# Design review: a minibinder for a Parcubacteria nucleotidyl transferase domain

This site asks a binder to cover exposed aromatic side chains while accommodating the acidic groups and backbone atoms between them, which are costly to bury without a partner. The target is a polymerase nucleotidyl transferase domain-containing protein from the Parcubacteria group, and the binder is a helical design of 69 residues. Every structure and binding outcome here comes from prediction, and none has been measured.

Target sequence: MSQLSKQDKNALDEFKKKLADSSKYDLPNLILFGSKARGNARKNSDLDLLIIFKKLTPQKRWLVSDLATEIFLEREIDISPHVYSKKEYEDFLKLQTPFTLSIKKEGITV

Starting binder: MEDLSREELEEMLRVIRKARHRNEKELAFALEMAGVGSEETEETVAFLRKYRAFLRAYERLLERLIAEQ

The two are predicted to dock like this:
């Protein structure tokens, strides 16, 4: 189903580890969506990640942005994050936007 | 500084332009969701705009440094 290369998986593992190291008491849920989740990714397609923290702080927002750039610098894997609180995510699920429909239809917890 | 080659500056610019693309994509989705109008959604949009301003400033700095080579 998902179209994750070995390099994609390694980048995700590192990304998750660094998030866990920096987010002691609030480990985020990560949901892969987009073309990599559908299995029709083009060469060099982004890894589209929904990142859901129970409680969101400015520090966590900066951390995610910095980590995405760091992973790109180190591994040439383009992680495209979409960071939301659990409350925001629950509110989004009530909407019927292309974004939320994509998550519901094709999202893969990683 | 004179310690950064043109090649190094161009790589930094490439990385920053990728970050700008990710930020614009994320901001576009957040604005689409902002129809709910929650305080938390407003904070998300505000952060993404601040980060956009940072990235734009950094891009302009790199472009100027490259032009001065």
């Amino acid at each position: 189903m998902s179209q994750l290369s070995k390099q994609d998986k390694n980048a995700l593992d590192e990304f998750k580890k660094k998030l866990a190291d920096s987010s002691k008491y609030d480990l985020p849920n990560l949901i892969l969506f987009g073309s990599k989740a559908r299995g029709n990714a083009r060469k060099n397609s982004d890894l589209d990640l929904l990142i859901i923290f129970k409680k969101l702080t400015p520090q966590k927002r900066w951390l995610v942005s910095d980590l995405a750039t760091e992973i790109f610098l180190e591994r040439e894997i383009d992680i495209s994050p979409h960071v939301y609180s659990k409350k925001e995510y629950e509110d989004f699920l009530k909407l019927q936007t292309p974004f939320t429909l994509s998550i519901k239809k094709e999202g893969i917890t990683v | 500084m004179e310690d950064l080659s043109r090649e190094e500056l161009e790589e930094m610019l490439r990385v920053i332009r990728k970050a700008r693309h990710r930020n614009e994509k994320e901001l576009a989705f957040a604005l689409e969701m902002a129809g709910v109008g929650s305080e938390e959604t407003e904070e998300t949009v505000a952060f993404l705009r601040k980060y956009r301003a940072f990235l734009r400033a950094y891009e302009r700095l790199l472009e100027r440094l490259i032009a001065e080579q």

The binder's first helix runs from the target's F72, past D78 and the strand bearing H82, to F92 and F99. Its second helix crosses the target's E88, R61 and W62. Each variant is built on and compared with the working design, the best sequence up to that point. All changes are to the binder.

1. Given F29→M, the variant is expected to surpass the starting design in binding. In the first helix, F29 rests against the target's H82 and F99; methionine keeps both and also reaches the target's F33. A flexible nonpolar chain probably fits among these rings more easily than another rigid ring does. The change enters the working design.

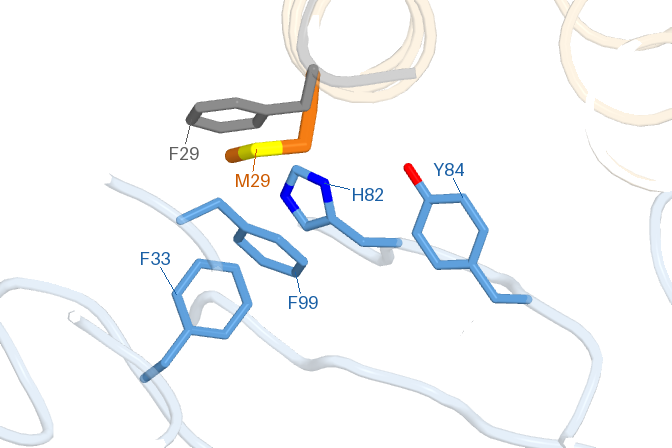
F29→M beside target F33, H82, Y84 and F99, with the old side chain in gray, the new one in orange and target residues in blue. The close-ups each come from a single predicted structure, whose polar contacts are dashed; the description keeps to bonds found in a majority of the models.

2. The sequence containing V15→G/G35→K is predicted to bind more tightly. V15 lies against the target's F72, whereas glycine only grazes target T69 and L73. Position 35 has no lasting contact either way. Nearby, binder K18 takes over the salt bridge to target D78 from R22, and binder E11 leaves the like-charged target E76 to meet L73. Removing valine may let the first helix settle differently, but neither change is tested alone. Both are carried forward.

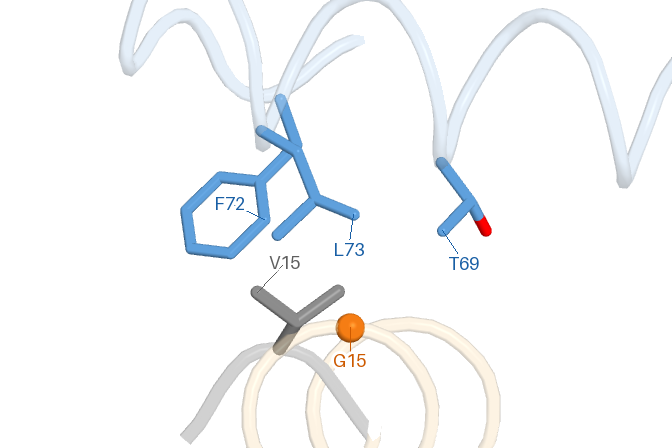
V15→G with target T69, F72 and L73.

3. The T41→S variant looks like neither a better nor a worse binder in the model. Early in the second helix, T41 makes a backbone hydrogen bond to the target's E88 and leans on target F92. The smaller serine only brushes them, so these contacts seem to contribute little. T41 stays.

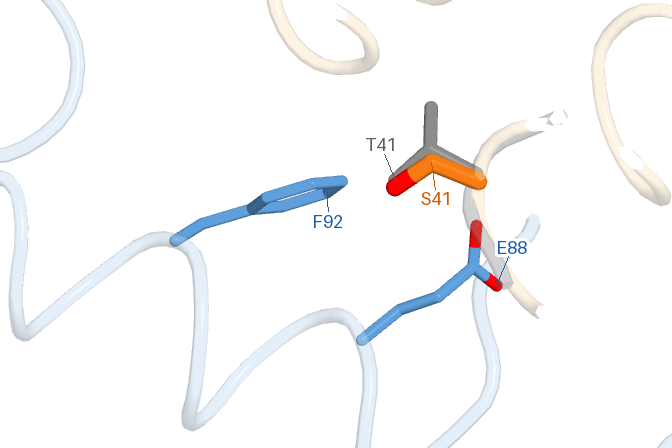
T41→S with target E88 and F92.

4. With Y51→R, the variant is expected to outdo the working design. The tyrosine, in the second helix, lies against the target's W62 and S65 and hydrogen-bonds to S65. Arginine keeps the W62 contact and bonds to the backbone of target R61. Its long chain and cationic tip plausibly suit a tryptophan ring beside a backbone carbonyl. Binder R22 also gains a hydrogen bond to S65, while binder K25 and L55 meet target S80 and W62 respectively. R51 is adopted.

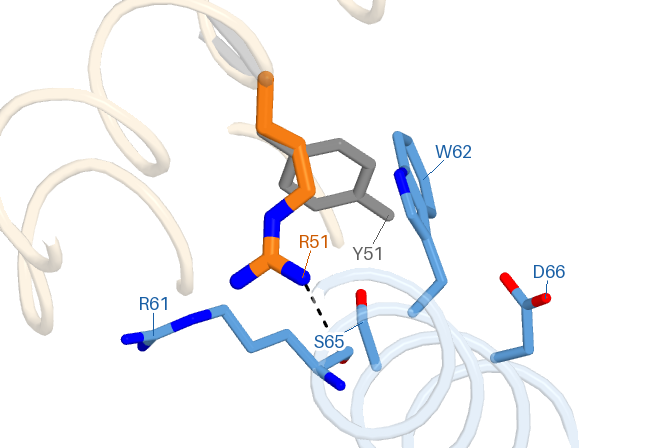
Y51→R with target R61, W62, S65 and D66.

5. The sequence containing E26→A binds more loosely in the prediction. From the first helix, E26 sits against the target's H82 and hydrogen-bonds to the backbone of target V83. Alanine cannot make that bond and scarcely reaches the strand. Binder R22, K25 and L55 also lose the contacts they gained with R51, suggesting that the glutamate helps position the whole binder. E26 is retained.

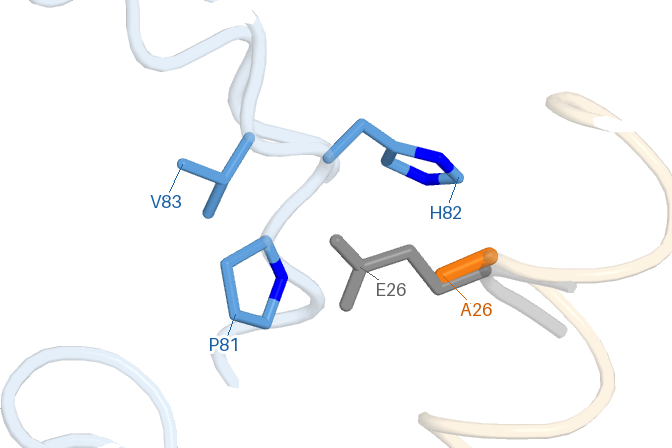
E26→A with target P81, H82 and V83.

6. The E11→L variant looks, by computation, as good a binder as the working design and no better. Both side chains rest on the target's L73, near the start of the binder's first helix. Leucine is the closer chemical match, but this peripheral contact may be too exposed to reward it. The change is set aside.

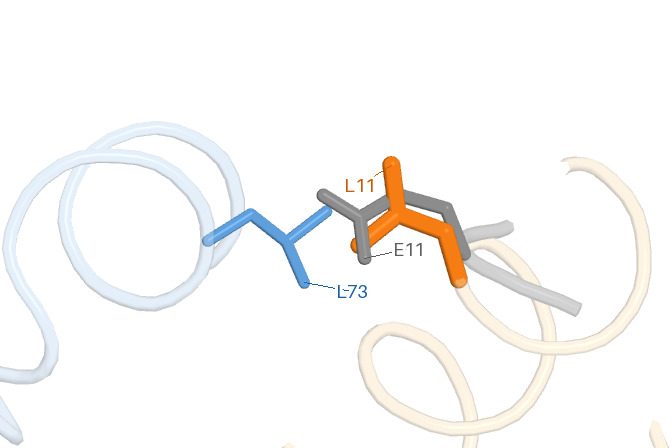
E11→L with target L73.

7. Given E40→Y, the variant is expected to equal the working design. At the start of the second helix, E40 hydrogen-bonds to the target's S85 and lies along target K87 and E88, close to the latter's negative charge. Tyrosine gives up both the bond and the repulsion, and reaches target D91. Binder M33 replaces V36 against target L95, while binder M29 loses target F33 and T41 loses its backbone bond. Gains and losses may cancel, and E40 stays.

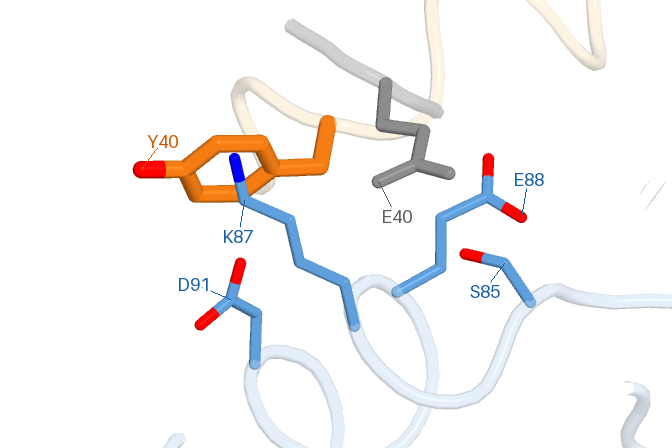
E40→Y with target S85, K87, E88 and D91.

8. The sequence containing K25→H/E26→I is predicted to bind far more loosely. K25 forms salt bridges with the target's D46 and D48 and bonds to target S80; the shorter, mostly neutral histidine offers only a hydrogen bond to D48. Isoleucine covers target S80, P81 and H82 but cannot bond to the V83 backbone. Binder R22 shifts from target S65 and T69 toward D78 and I79. Nonpolar packing appears a poor substitute for these polar links, though the share of each change is unknown. Neither is kept.

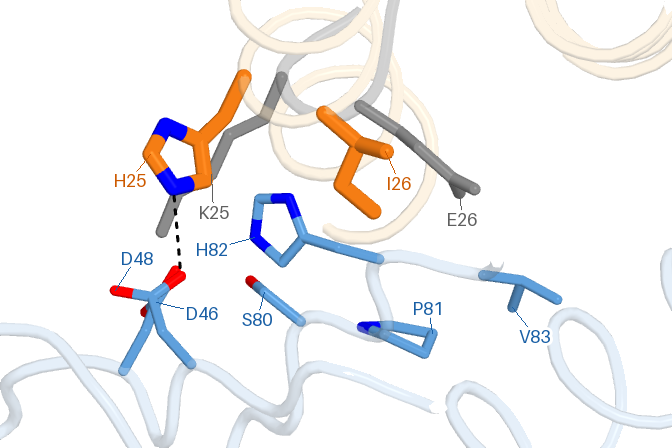
K25→H/E26→I with target D46, D48, S80, P81, H82 and V83.

9. In the model, the M33→V variant looks level with the working design. Late in the first helix, methionine contacts the target's F92, T97 and F99. Valine keeps both rings and trades T97 for target Y84, while binder M29 slips off target F33. This patch seems to accept either nonpolar shape. M33 remains.

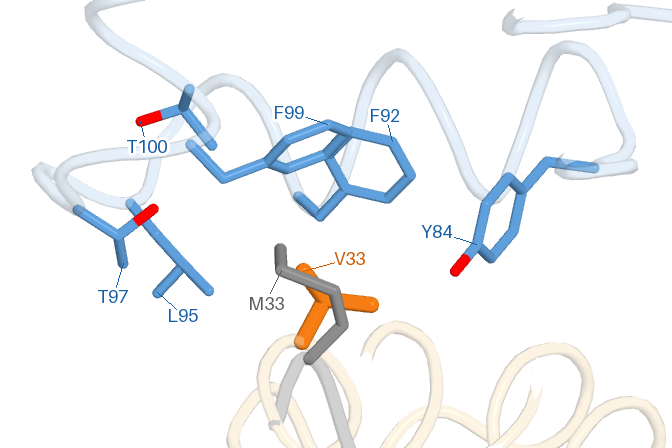
M33→V with target Y84, F92, L95, T97, F99 and T100.

10. With T41→Q, the variant is expected to match the working design. Glutamine still lies against the target's F92, but the backbone bond to target E88 disappears. As with serine, losing that bond has no evident cost. The working design is unchanged.

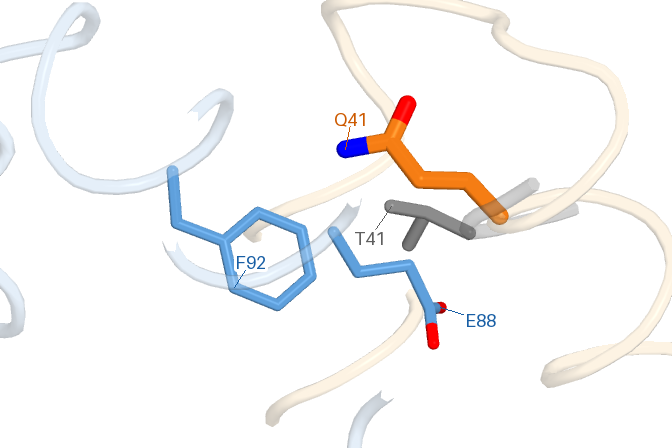
T41→Q with target E88 and F92.

11. The sequence containing E11→Y/E26→G binds much more loosely in the prediction. Tyrosine keeps the contact with the target's L73 and adds a bond to its backbone. Glycine loses the bond to target V83, hardly meets H82 and is a poor helix former. Binder R22 leaves target S65 and T69 for D78, and binder R51 forms a salt bridge with target D66. Since alanine at 26 is harmful alone, losing E26 is the likelier cause, though tyrosine may contribute. Both are dropped.

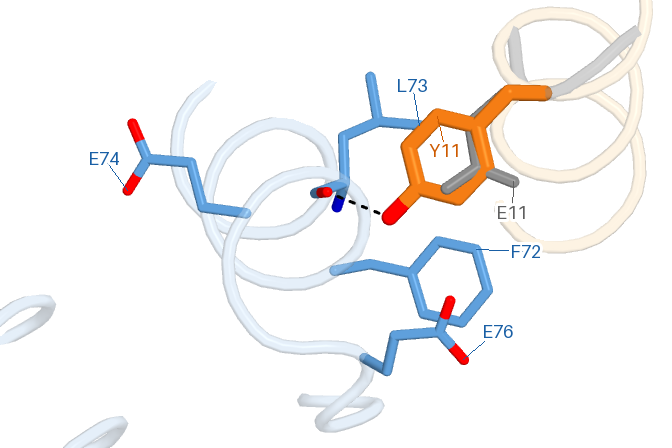
E11→Y with target F72, L73, E74 and E76, the old binder laid onto the new pose.

12. The F47→Y/R51→S variant looks like a worse binder in the model. In the second helix, F47 nestles against the target's P58, R61 and W62; tyrosine, with its added hydroxyl, keeps only R61. Serine makes no lasting contact, giving up both W62 and the bond to the R61 backbone. Binder L55 also leaves W62, and binder K25 packs less against target S80. Uncovering the tryptophan is a plausible cause, but the changes cannot be separated. Neither is carried forward.

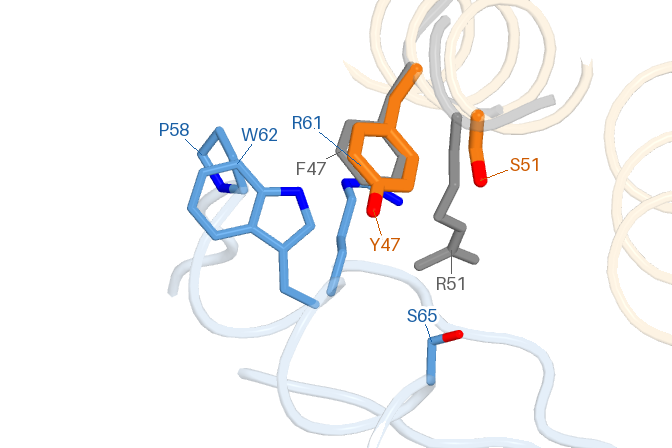
F47→Y/R51→S with target P58, R61, W62 and S65.

13. Given E11→S/E26→D, the variant is expected to fall far short of the working design. The model cannot place this binder reliably, so what becomes of the contacts with the target's L73, H82 and V83 is unknown. Aspartate keeps the charge of E26 but may be too short to reach the V83 backbone, although serine's part is not isolated. The pair is discarded.

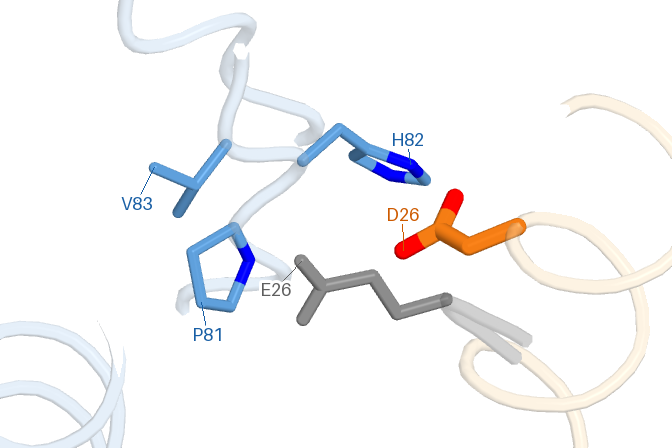
E26→D with target P81, H82 and V83.

14. The sequence containing K18→P is predicted to bind more loosely. K18 lays its chain on the target's F72 and pairs its charge with target D78. Proline keeps only F72. Binder R14 also loses F72 and its salt bridge to target E76, and binder E11 leaves target L73. Proline lacks a backbone NH, so it probably distorts this end of the first helix besides removing a charge. K18 stays.

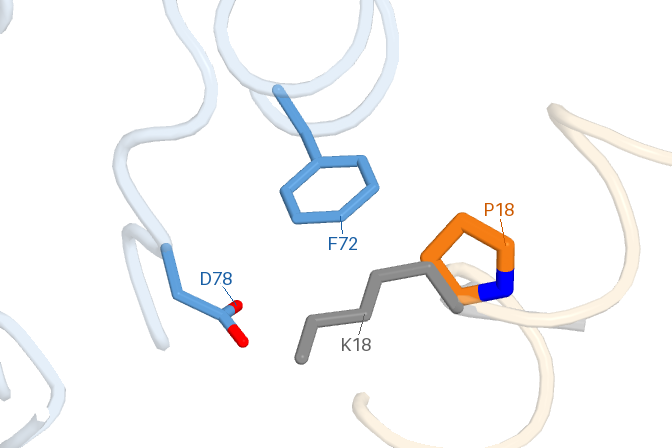
K18→P with target F72 and D78.

15. The T44→E variant looks like a far worse binder by computation. From the second helix, T44 hydrogen-bonds to both R61 and E88 of the target. Glutamate forms a salt bridge with R61 but brings its charge close to E88. Contacts made by binder R22, K25 and E26 also drop away, suggesting that the larger, charged residue unseats the first helix too. A hydroxyl can donate and accept hydrogen bonds, which likely suits a place between opposite charges. T44 is retained.

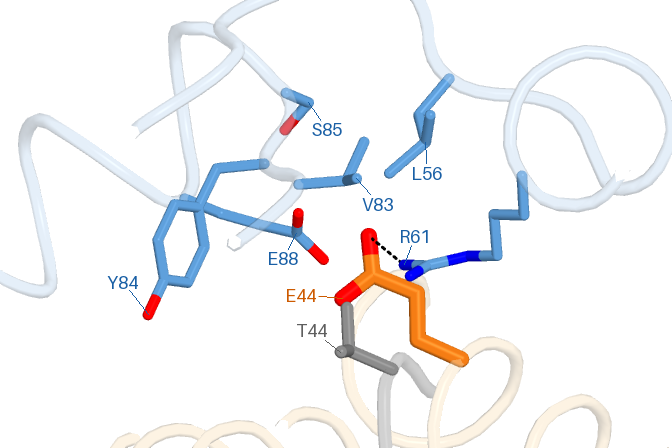
T44→E with target L56, R61, V83, Y84, S85 and E88.

16. With E40→D, the variant is expected to bind about as well as the working design. The shorter acid still touches the target's E88 but loses target K87 and the S85 hydrogen bond, and its charge no longer sits close to that of E88. The S85 bond again appears dispensable. E40 stays.

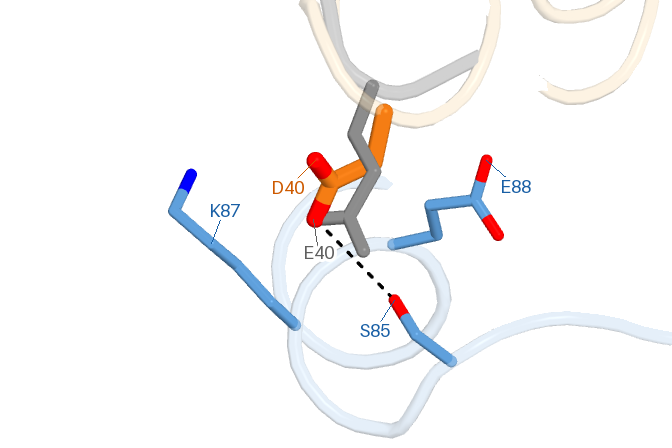
E40→D with target S85, K87 and E88.

17. The sequence containing E11→V/R51→D binds more loosely in the prediction. Valine preserves the contact with the target's L73. Aspartate cannot donate a bond to the backbone of target R61 and only skims W62. Binder F54 and L55 leave W62 as well, and binder M29 loses target F33. Because leucine is tolerated at 11, position 51 is the stronger suspect, though neither change is tested alone. Both are dropped.

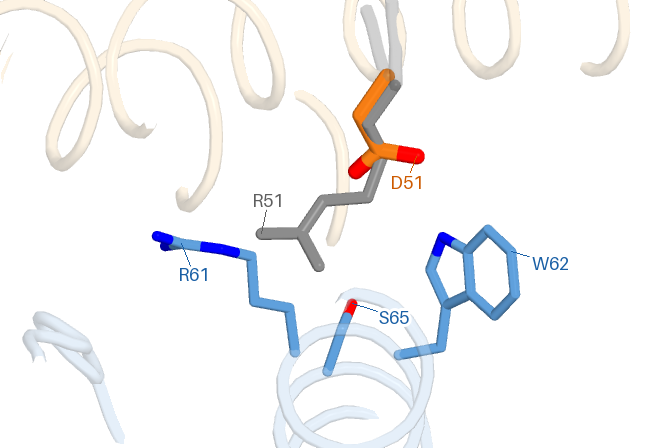
R51→D with target R61, W62 and S65.

18. The E40→R variant looks like neither a gain nor a loss in predicted binding. Arginine stays against the target's K87 and exchanges the S85 bond and the E88 repulsion for a salt bridge with target D91. Binder S38 meets target F92, while binder T41 loses its backbone bond to E88. Even charge reversal makes little difference, perhaps because this edge is open to water. The change is not adopted.

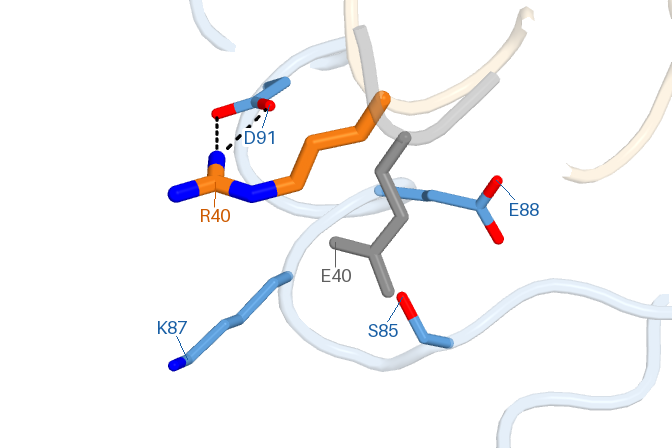
E40→R with target S85, K87, E88 and D91.

The best design overall is variant 4, which carries V15→G/F29→M/G35→K/Y51→R. It is predicted to bind far better than the starting sequence, and its interface is modelled with confidence.

Final binder: MEDLSREELEEMLRGIRKARHRNEKELAMALEMAKVGSEETEETVAFLRKRRAFLRAYERLLERLIAEQ

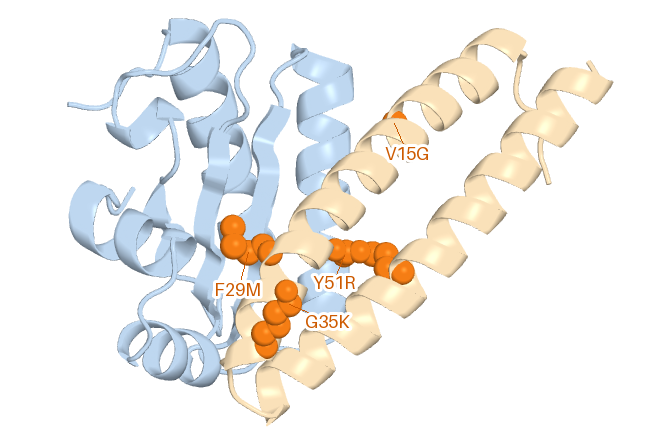
The final complex, with the target in pale blue, the binder in pale orange and side chains that differ from the start as orange spheres.

The predictions favor a binder with well-placed polar groups at the center of the site. Binder position 26 wants glutamate, reaching past the target's H82 to the V83 backbone; every variant replacing it fares worse. Position 44 favors threonine's small, neutral side chain between target R61 and E88. In the best model, binder R14, K18 and K25 pair with target E76, D78 and D46/D48 respectively, while binder R22 bonds to target S65 and T69.

At the aromatic patches, the predictions favor flexible methionine at binder position 29, against target F33, H82 and F99, and accept methionine or valine at 33. Arginine is preferred at 51, where it joins binder F47, F54 and L55 around target W62. G15 and K35 are supported only as a pair. Binder positions 11, 40 and 41 tolerate each single change tried, without predicted gain.

The changes to avoid are shortening E26 or making it nonpolar, placing an acid at 44 and putting proline at 18. Histidine at 25, tyrosine at 47 and short polar residues at 51 also warrant caution, although each is predicted to weaken binding only as part of a pair, having never been tried alone.